# Side-chain substitutions in a nanobody modelled against translation initiation factor 1A

The surface covered by the nanobody lay on translation initiation factor 1A from Nitrosarchaeum koreense MY1. It comprised a glutamate-rich stretch near the N-terminus, nonpolar side chains on neighbouring strands, and a helix near the C-terminus with its flanking loops. All structures and binding effects described here were predicted by computation, and none was measured.

Target sequence: MPEEGEMFGRVLKMLGGENVMVKCTDGVTRRGRIRGKLKRRVWIRDNDIVIIAPWDFNEAERGDIVWRFTLPQVEWLKDNNHIAKDF

Starting nanobody sequence: QVQLVESGGGLVQAGDSLRLSCAASGLISSILAEGWFRQAPGREREFVASIIIIIGRTYGTDSVKGRFAISRDNAKNTMYLQMNSLKPEDTAVYYCAASQYLNIRKGVDYWGQGTQVTVSS

The predicted pose of the binder on its target:
């Protein structure tokens, strides 16, 4: 499913119930829901870099977490200017 | 700069399969996503499928879902579009595309020259 609003985000904290607070690259902080398939494959922690897909409704407040980058992947993104080095 | 060269187009019969290739060269690290768009005569260029290069996550438009599959060989910097169960409606020029954005539909930075796919009844 292509998500037109997908963007990078940084996990600020775990909220419980498979929810996280995410600072997104558009400057908005959203409640991100970790999809079940992703949760079984990766461990999401504070300061992880993710892809968040805002919901069609409440797009400024909520979204789904669709990917978590590994540390080498985050370093590559920063080195190649795809996200800010201080993100 | 990134250069994109498509190949694999041709004339086929309805129900046939065809695989398109897109070889990328140049500064590959400057792009996040690659994909395929198509343009039929008299219609606007439309999104078909895309892939996020470093993670392999794929996207596809509903009209080709289940029939087309996008993939990428990152070692060869070559992207593929496997097109199965082709229909006359799939007749178009297919373009390889590359983008600095996660969502390639936000903006395409590089286009290929296009390859013609014609599906006859």
């Amino acid at each position: 499913m292509p998500e037109e609003g997908e963007m990078f985000g940084r996990v600020l904290k775990m909220l419980g119930g498979e929810n996280v607070m995410v600072k997104c690259t558009d400057g908005v902080t959203r409640r991100g829901r970790i999809r079940g398939k992703l949760k079984r494959r990766v461990w999401i922690r504070d300061n992880d870099i993710v892809i968040i897909a805002p919901w069609d409704f409440n797009e400024a407040e909520r979204g789904d977490i669709v990917w978590r980058f590994t540390l080498p992947q985050v370093e590559w993104l920063k080195d190649n200017n795809h996200i800010a080095k201080d993100f | 700069q990134v250069q994109l060269v498509e190949s694999g187009g041709g004339l086929v019969q309805a129900g046939d399969s065809l695989r398109l290739s897109c070889a990328a060269s140049g500064l590959i690290s400057s792009i996040l996503a690659e994909g395929w768009f198509r343009q039929a005569p008299g219609r606007e260029r439309e999104f078909v499928a895309s892939i996020i290069i470093i993670i392999g996550r794929t996207y596809g438009t509903d009209s080709v879902k289940g029939r087309f599959a996008i993939s990428r060989d990152n070692a060869k910097n070559t992207m593929y579009l496997q097109m199965n169960s082709l229909k006359p409606e799939d007749t178009a020029v297919y373009y390889c595309a590359a983008s600095q954005y996660l969502n390639i539909r936000k903006g395409v930075d590089y286009w290929g020259q296009g390859t013609q796919v014609t599906v006859s009844s």

Residues were numbered sequentially along each chain, without an antibody numbering scheme. Each variant was built on and compared with the best design so far, termed the current lead, which was initially the starting nanobody.

1. The binder's Tyr59 was changed to Ser and Leu102 to Met. Tyr59, in CDR2, had hydrogen-bonded to the target's Glu6, while Leu102, in CDR3, had rested against its Met7, Phe8 and Ile51. The pair was predicted to reduce affinity greatly, and no reliable complex emerged. Serine was probably too short to replace tyrosine, and methionine may have fitted less snugly, but their effects could not be separated.

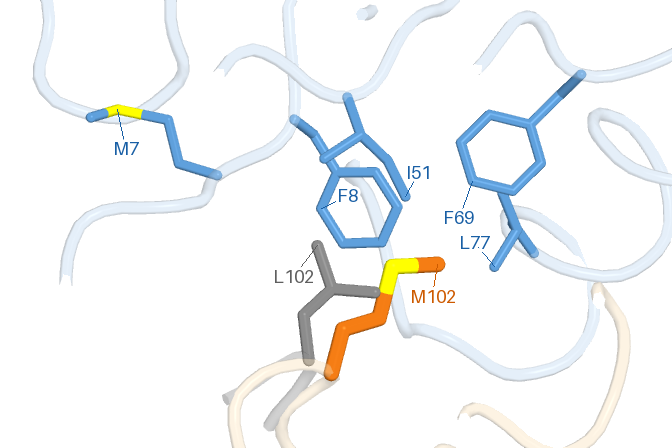
Leu102 to Met, overlaid on the earlier pose near the target's Met7, Phe8 and Ile51, with the old side chain gray, the new one orange and target residues blue. Each close-up shows one of several predicted models, with close polar atoms joined by dashes; only those that persist from model to model count as bonds in the text.

2. Lys106, a CDR3 residue with no stable target contact, was changed to Arg. In the model, this variant looked neither better nor worse than the current lead and was not kept. Arginine also found no steady partner, consistent with an exchange of positive side chains at the margin of the interface.

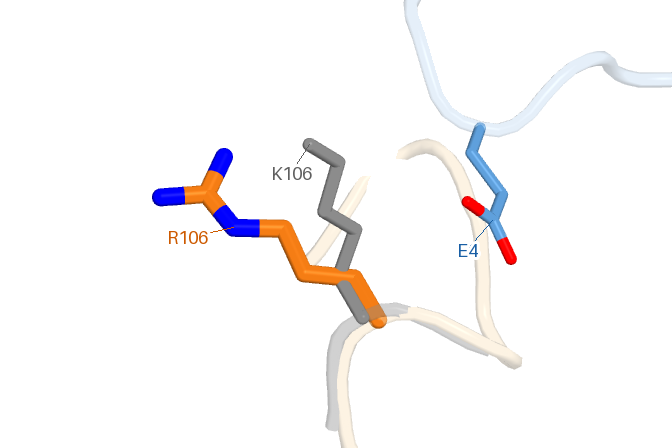
Lys106 to Arg, with the target's Glu4.

3. Ser29 in CDR1, which had hydrogen-bonded to the target's Asn80 and made a backbone hydrogen bond with its His82, was changed to Asp. Predicted binding was severely impaired, and the nanobody could not be placed with confidence. A negative charge may have been costly to shelter here, particularly against an acidic target.

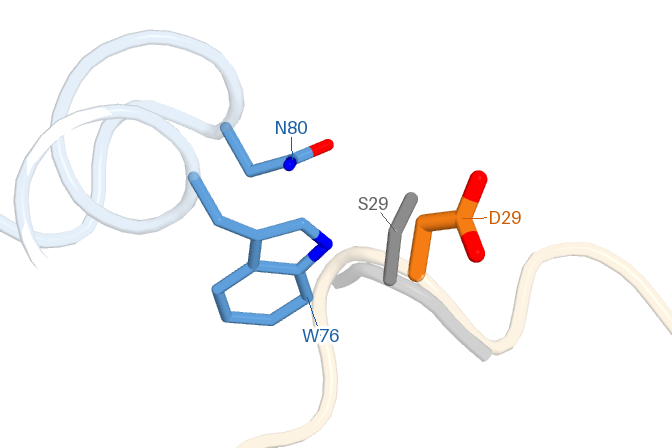
Ser29 to Asp, overlaid on the earlier pose beside the target's Trp76 and Asn80.

4. Ser29 was changed to Asn, together with Asn103 to Val in CDR3. The serine had bonded to the target's Asn80 and His82, and Asn103 to its Glu4 backbone. The combination was computed to enhance affinity and became the current lead. Asn29 kept the His82 backbone bond and lay against Trp76 and Asn80, while Val103 touched Glu3, Glu4 and Glu6. Broader packing apparently outweighed the lost hydrogen bonds, although neither substitution could be credited alone.

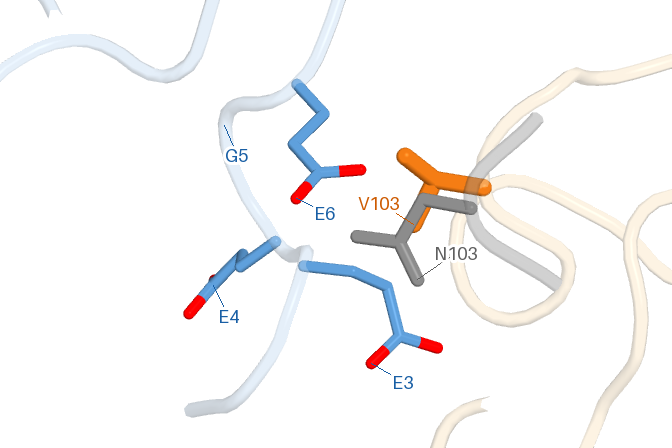
Asn103 to Val, beside the target's Glu3, Glu4 and Glu6.

5. Arg57 was changed to Leu and Val103 to Ile. Arg57, in CDR2, had formed a salt bridge with the target's Glu6 and touched its Val66, and Val103 had lain along the glutamate stretch. The variant looked a far worse binder in the prediction, which gave no dependable pose. Leucine's inability to form the salt bridge was a plausible cause, though the larger isoleucine may have contributed.

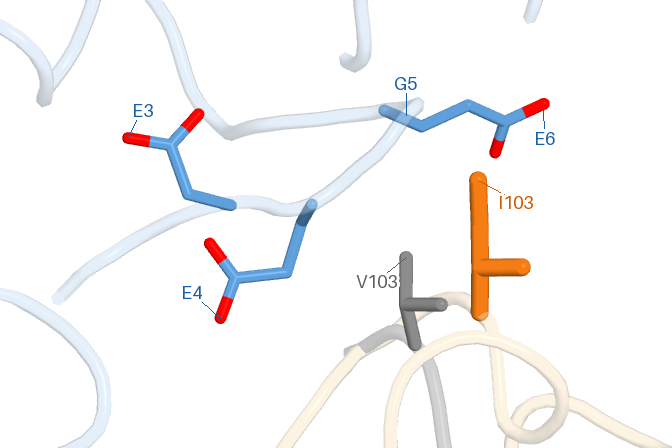
Val103 to Ile, beside the target's Glu3, Glu4 and Glu6.

6. Tyr59, which had contacted the target's Glu3 and hydrogen-bonded to its Glu6, was changed to Phe. Modelled binding was impaired. The ring still touched Glu6, but the hydrogen bond and the Glu3 contact disappeared. Since only a hydroxyl had been removed, that group appeared useful against this acidic patch.

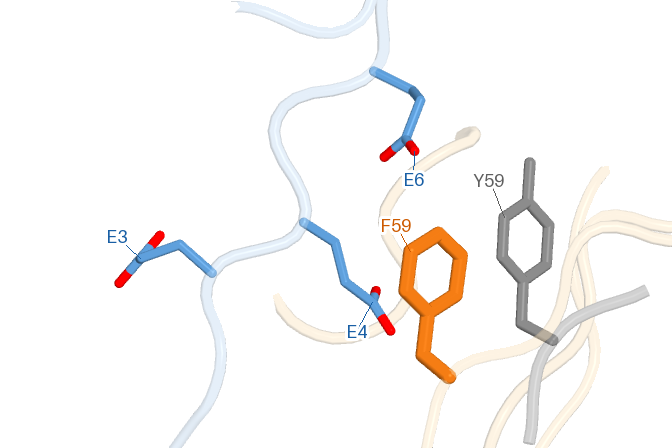
Tyr59 to Phe, with the target's Glu3, Glu4 and Glu6.

7. Gly107 in CDR3, which had no persistent target contact, was changed to Arg. The substitution was predicted to enhance affinity and was carried forward. Arg107 made no steady contact either, but the binder's Lys106 gained a hydrogen bond to the target's Glu4 backbone. The benefit was presumably indirect, arising from a less flexible loop or from longer-range attraction to the acidic surface.

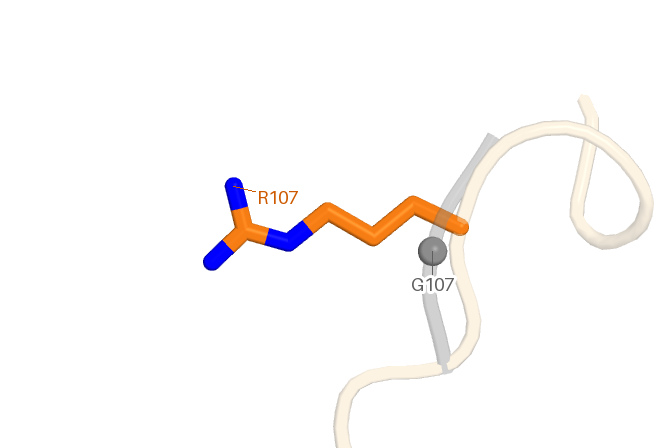
Gly107 to Arg, with no target residue near enough to be drawn.

8. Leu32 in CDR1, which had nestled against the target's Phe8 and His82, was changed to Arg. The modelled variant looked much worse than the current lead and had no well-defined binding position. A long, charged side chain probably suited these rings poorly compared with a compact nonpolar one.

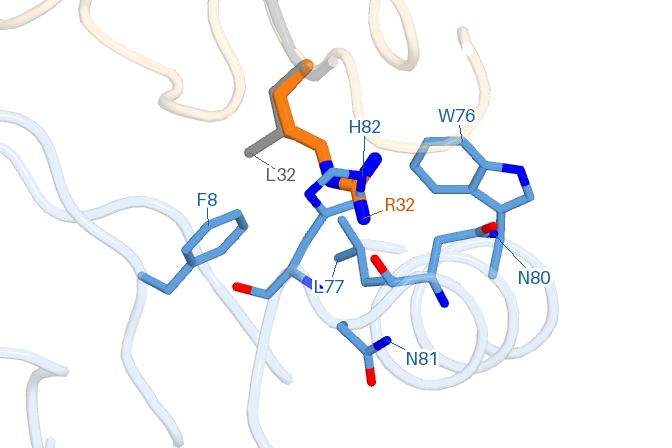
Leu32 to Arg, overlaid on the earlier pose near the target's Phe8, Trp76 and His82.

9. Leu32 was changed to Trp and Ile55 to Phe. The leucine had touched the target's Phe8 and His82, and Ile55, in CDR2, its Trp67 and Phe69. Computed binding was greatly impaired, with no trustworthy complex. Both replacements were hydrophobic but larger, suggesting crowding at one site or both.

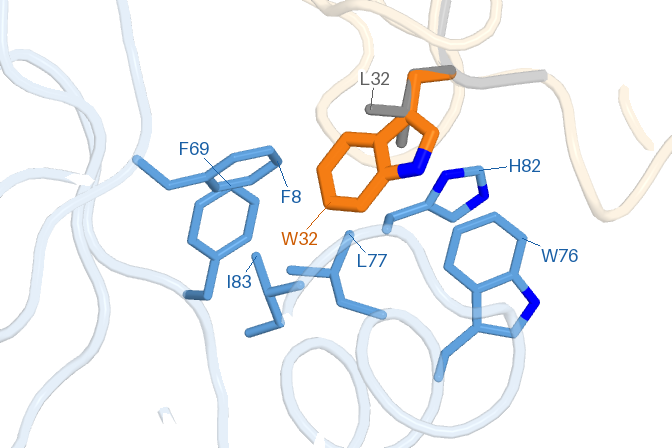
Leu32 to Trp, overlaid on the earlier pose near the target's Phe8, Trp76 and His82.

10. Ile54 was changed to Leu and Val103 back to Asn. Ile54, in CDR2, had lain against the target's Phe69, Trp76 and Leu77, and Val103 against its Glu4 and Glu6. Together they were expected to reduce affinity. Leu54 kept those neighbours and added Gln73. Asn103 regained its bond to the Glu4 backbone but gave up Glu6, and the binder's Lys106 lost its hydrogen bond. These losses pointed tentatively to position 103.

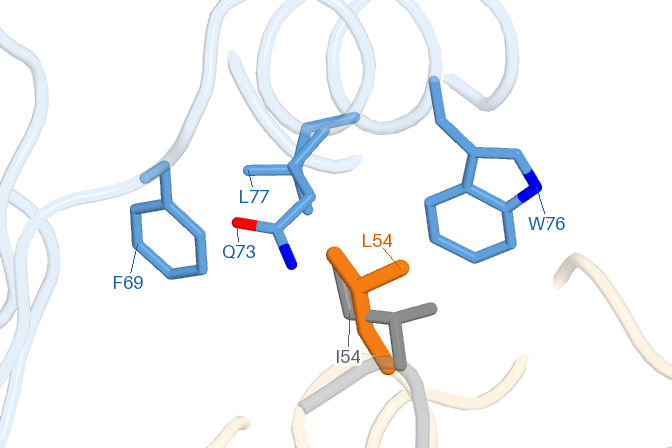
Ile54 to Leu, among the target's Phe69, Gln73, Trp76 and Leu77.

11. Leu102, which had contacted the target's Glu6, Met7, Phe8 and Ile51, was changed to Ile. The variant looked a much poorer binder by computation. Isoleucine retained the same partners, but the binder's Ile54 lost Phe69 and Leu77, and Lys106 lost its Glu4 bond. Branching closer to the backbone may have shifted the nanobody enough to loosen distant contacts.

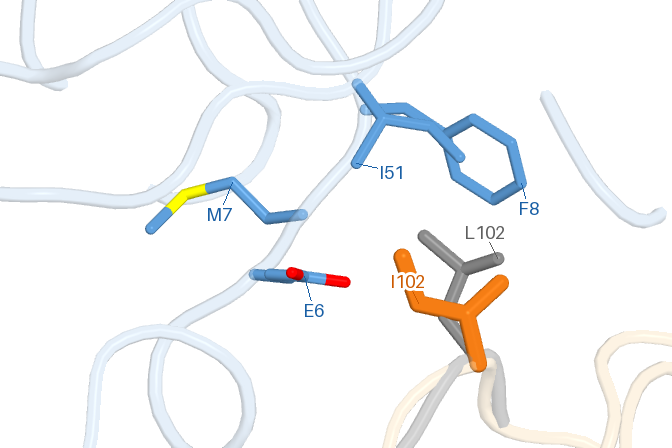
Leu102 to Ile, against the target's Glu6, Met7, Phe8 and Ile51.

12. Ile55 was changed to Pro and Tyr59 to Asp. The isoleucine had rested on the target's Trp67 and Phe69, and the tyrosine had engaged its Glu3 and Glu6. Predicted binding was heavily impaired, leaving the pose uncertain. Aspartate would have faced like charges and proline could have distorted CDR2, so either might have been responsible.

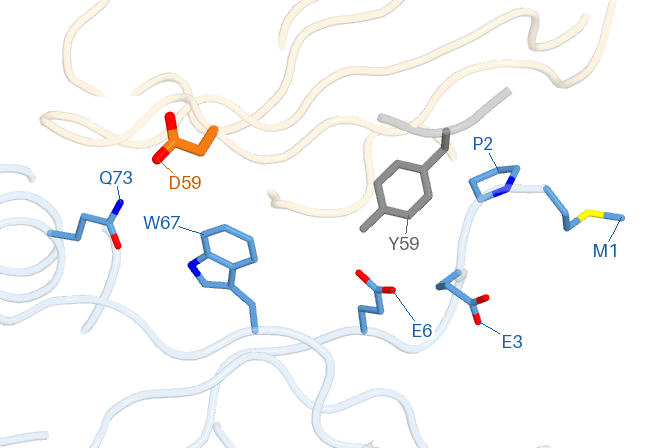
Tyr59 to Asp, overlaid on the earlier pose near the target's Glu3 and Glu6.

13. Ile55, the partner of the target's Trp67 and Phe69, was changed to His. This was modelled as an affinity-reducing substitution. His55 kept Trp67 and hydrogen-bonded to Glu6 but left Phe69. The binder's Ser30, Ile52 and Ile54 gained contacts with His82, Glu6 and Trp67, respectively, while Asn29 lost its hold on Trp76, Asn80 and His82. The polar ring seemed to draw the nanobody into a less favourable position.

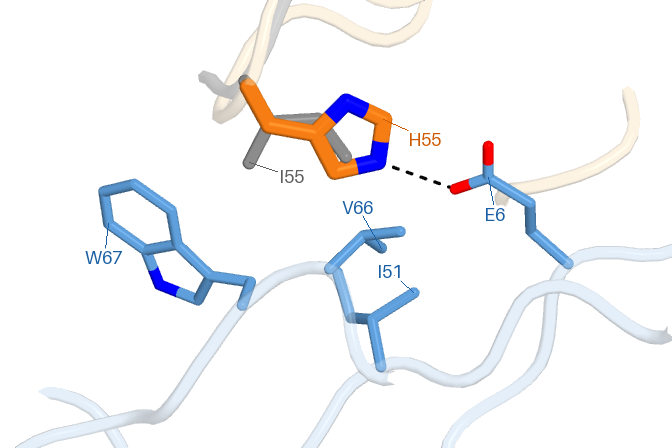
Ile55 to His, with the old binder overlaid on the new pose, near the target's Glu6, Val66 and Trp67.

14. Asn29 was changed to Asp and Lys106 to Arg. Asn29 had contacted the target's Trp76, Asn80 and His82, and Lys106 had bonded to its Glu4 backbone. The prediction made this a far worse binder than the current lead, without a credible pose. The earlier single substitutions implicated aspartate, although Lys106 now had a bond to lose.

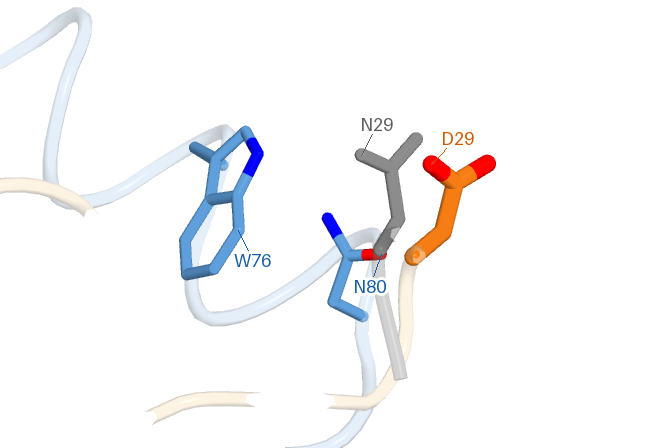
Asn29 to Asp, beside the target's Trp76 and Asn80.

15. Ile54, seated against the target's Phe69, Trp76 and Leu77, was changed to Thr. Binding was computed to be severely impaired, and no convincing complex formed. Threonine has similar branching but is smaller and polar, so it probably covered this hydrophobic patch inadequately.

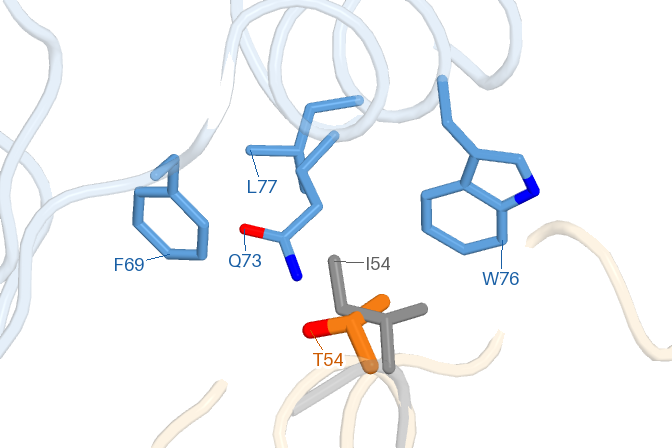
Ile54 to Thr, overlaid on the earlier pose among the target's Phe69, Trp76 and Leu77.

16. Ile31 was changed to Thr and Ile54 to Met. Ile31, in CDR1, had only grazed the target's Trp76 and His82, whereas Ile54 had pressed against its Phe69, Trp76 and Leu77. The pair was predicted to reduce affinity. Met54 kept these partners and added Gln73, while Thr31 brushed only His82. Elsewhere in the binder, Asn29 lost Asn80 and Lys106 lost its Glu4 bond. Methionine's flexibility or the smaller residue at 31 may have loosened the fit.

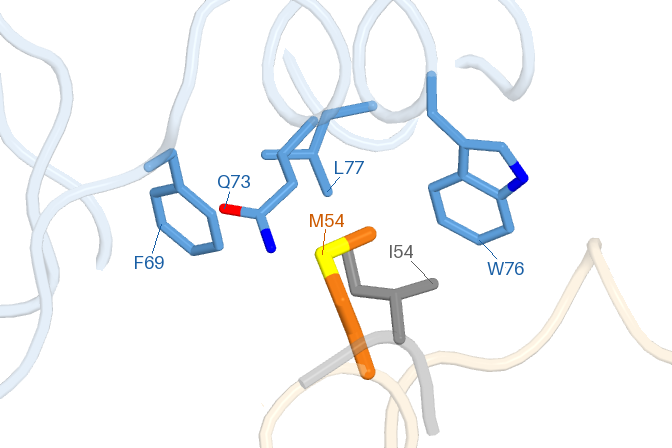
Ile54 to Met, among the target's Phe69, Gln73, Trp76 and Leu77.

17. Ile31 was changed to Gln and Ile54 to Leu. The former had skimmed the target's Trp76 and His82, and the latter had covered its Phe69, Trp76 and Leu77. In the model, the variant looked a better binder, and it became the current lead. Gln31 remained peripheral and Leu54 additionally reached Gln73, although Lys106 lost its Glu4 bond. The Gln73 contact had also appeared in variants 10 and 16, so contacts alone did not explain the gain, and neither substitution was tested separately.

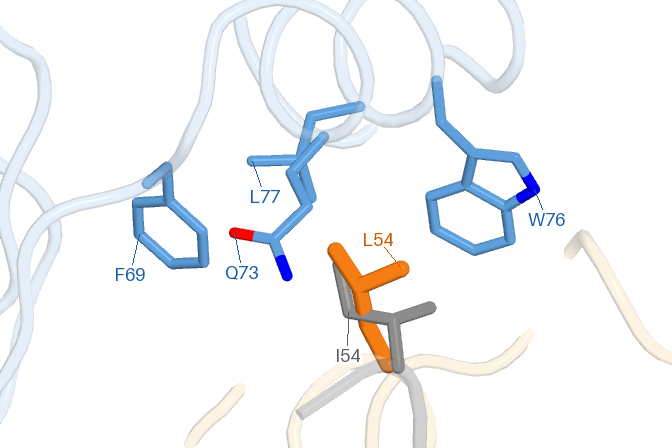
Ile54 to Leu, with the target's Phe69, Gln73, Trp76 and Leu77.

18. Ser30 was changed to Glu and Leu54 to Ala. Ser30, in CDR1, had lightly touched the target's His82, and Leu54 had spanned its Phe69, Gln73, Trp76 and Leu77. Expected binding was greatly impaired, and the pose was unresolved. Alanine probably left the hydrophobic patch underfilled, and the added negative charge may also have hurt.

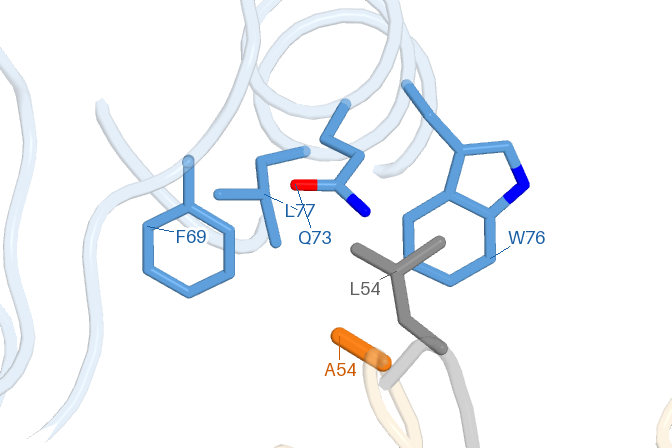
Leu54 to Ala, overlaid on the earlier pose among the target's Phe69, Gln73, Trp76 and Leu77.

Variant 17 was the best design overall, with a confidently modelled interface and far better predicted binding than the starting nanobody. It carried Ser29 to Asn, Ile31 to Gln, Ile54 to Leu, Asn103 to Val and Gly107 to Arg.

Final nanobody sequence: QVQLVESGGGLVQAGDSLRLSCAASGLINSQLAEGWFRQAPGREREFVASIIILIGRTYGTDSVKGRFAISRDNAKNTMYLQMNSLKPEDTAVYYCAASQYLVIRKRVDYWGQGTQVTVSS

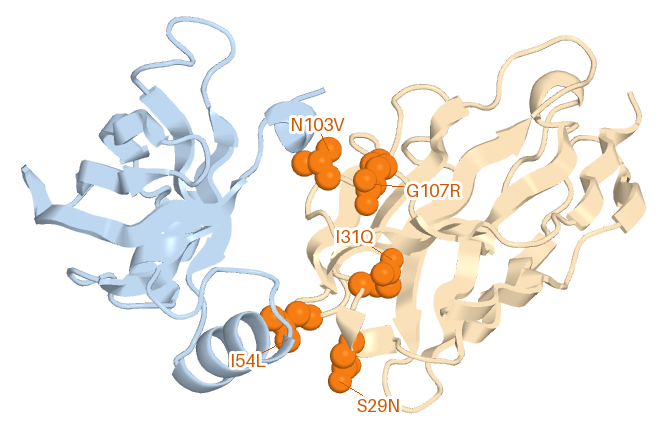
The whole final complex, with the target pale blue, the binder pale orange and side chains differing from the start as orange spheres.

On the target's hydrophobic surface, the predictions favoured medium-sized aliphatic side chains: Leu32 against Phe8 and His82, Leu54 against Phe69, Trp76 and Leu77, Ile55 against Trp67 and Phe69, and Leu102 against Met7, Phe8 and Ile51. Along its acidic stretch, they favoured positive charges and hydrogen-bond donors, with the binder's Arg57 and Tyr59 engaging Glu6 and Arg105 pairing with Glu4. Val103 lay alongside, and Arg107 appeared to help without direct contact. Near the target's Trp76, the best design had a neutral, polar Asn29.

The predictions argued against aspartate at binder position 29, arginine at 32, a small or polar residue at 54, histidine at 55, removal of the Tyr59 hydroxyl, and even the isomeric isoleucine at 102. Aromatic bulk at 32 and 55 and loss of Arg57 were also disfavoured, though only in paired substitutions.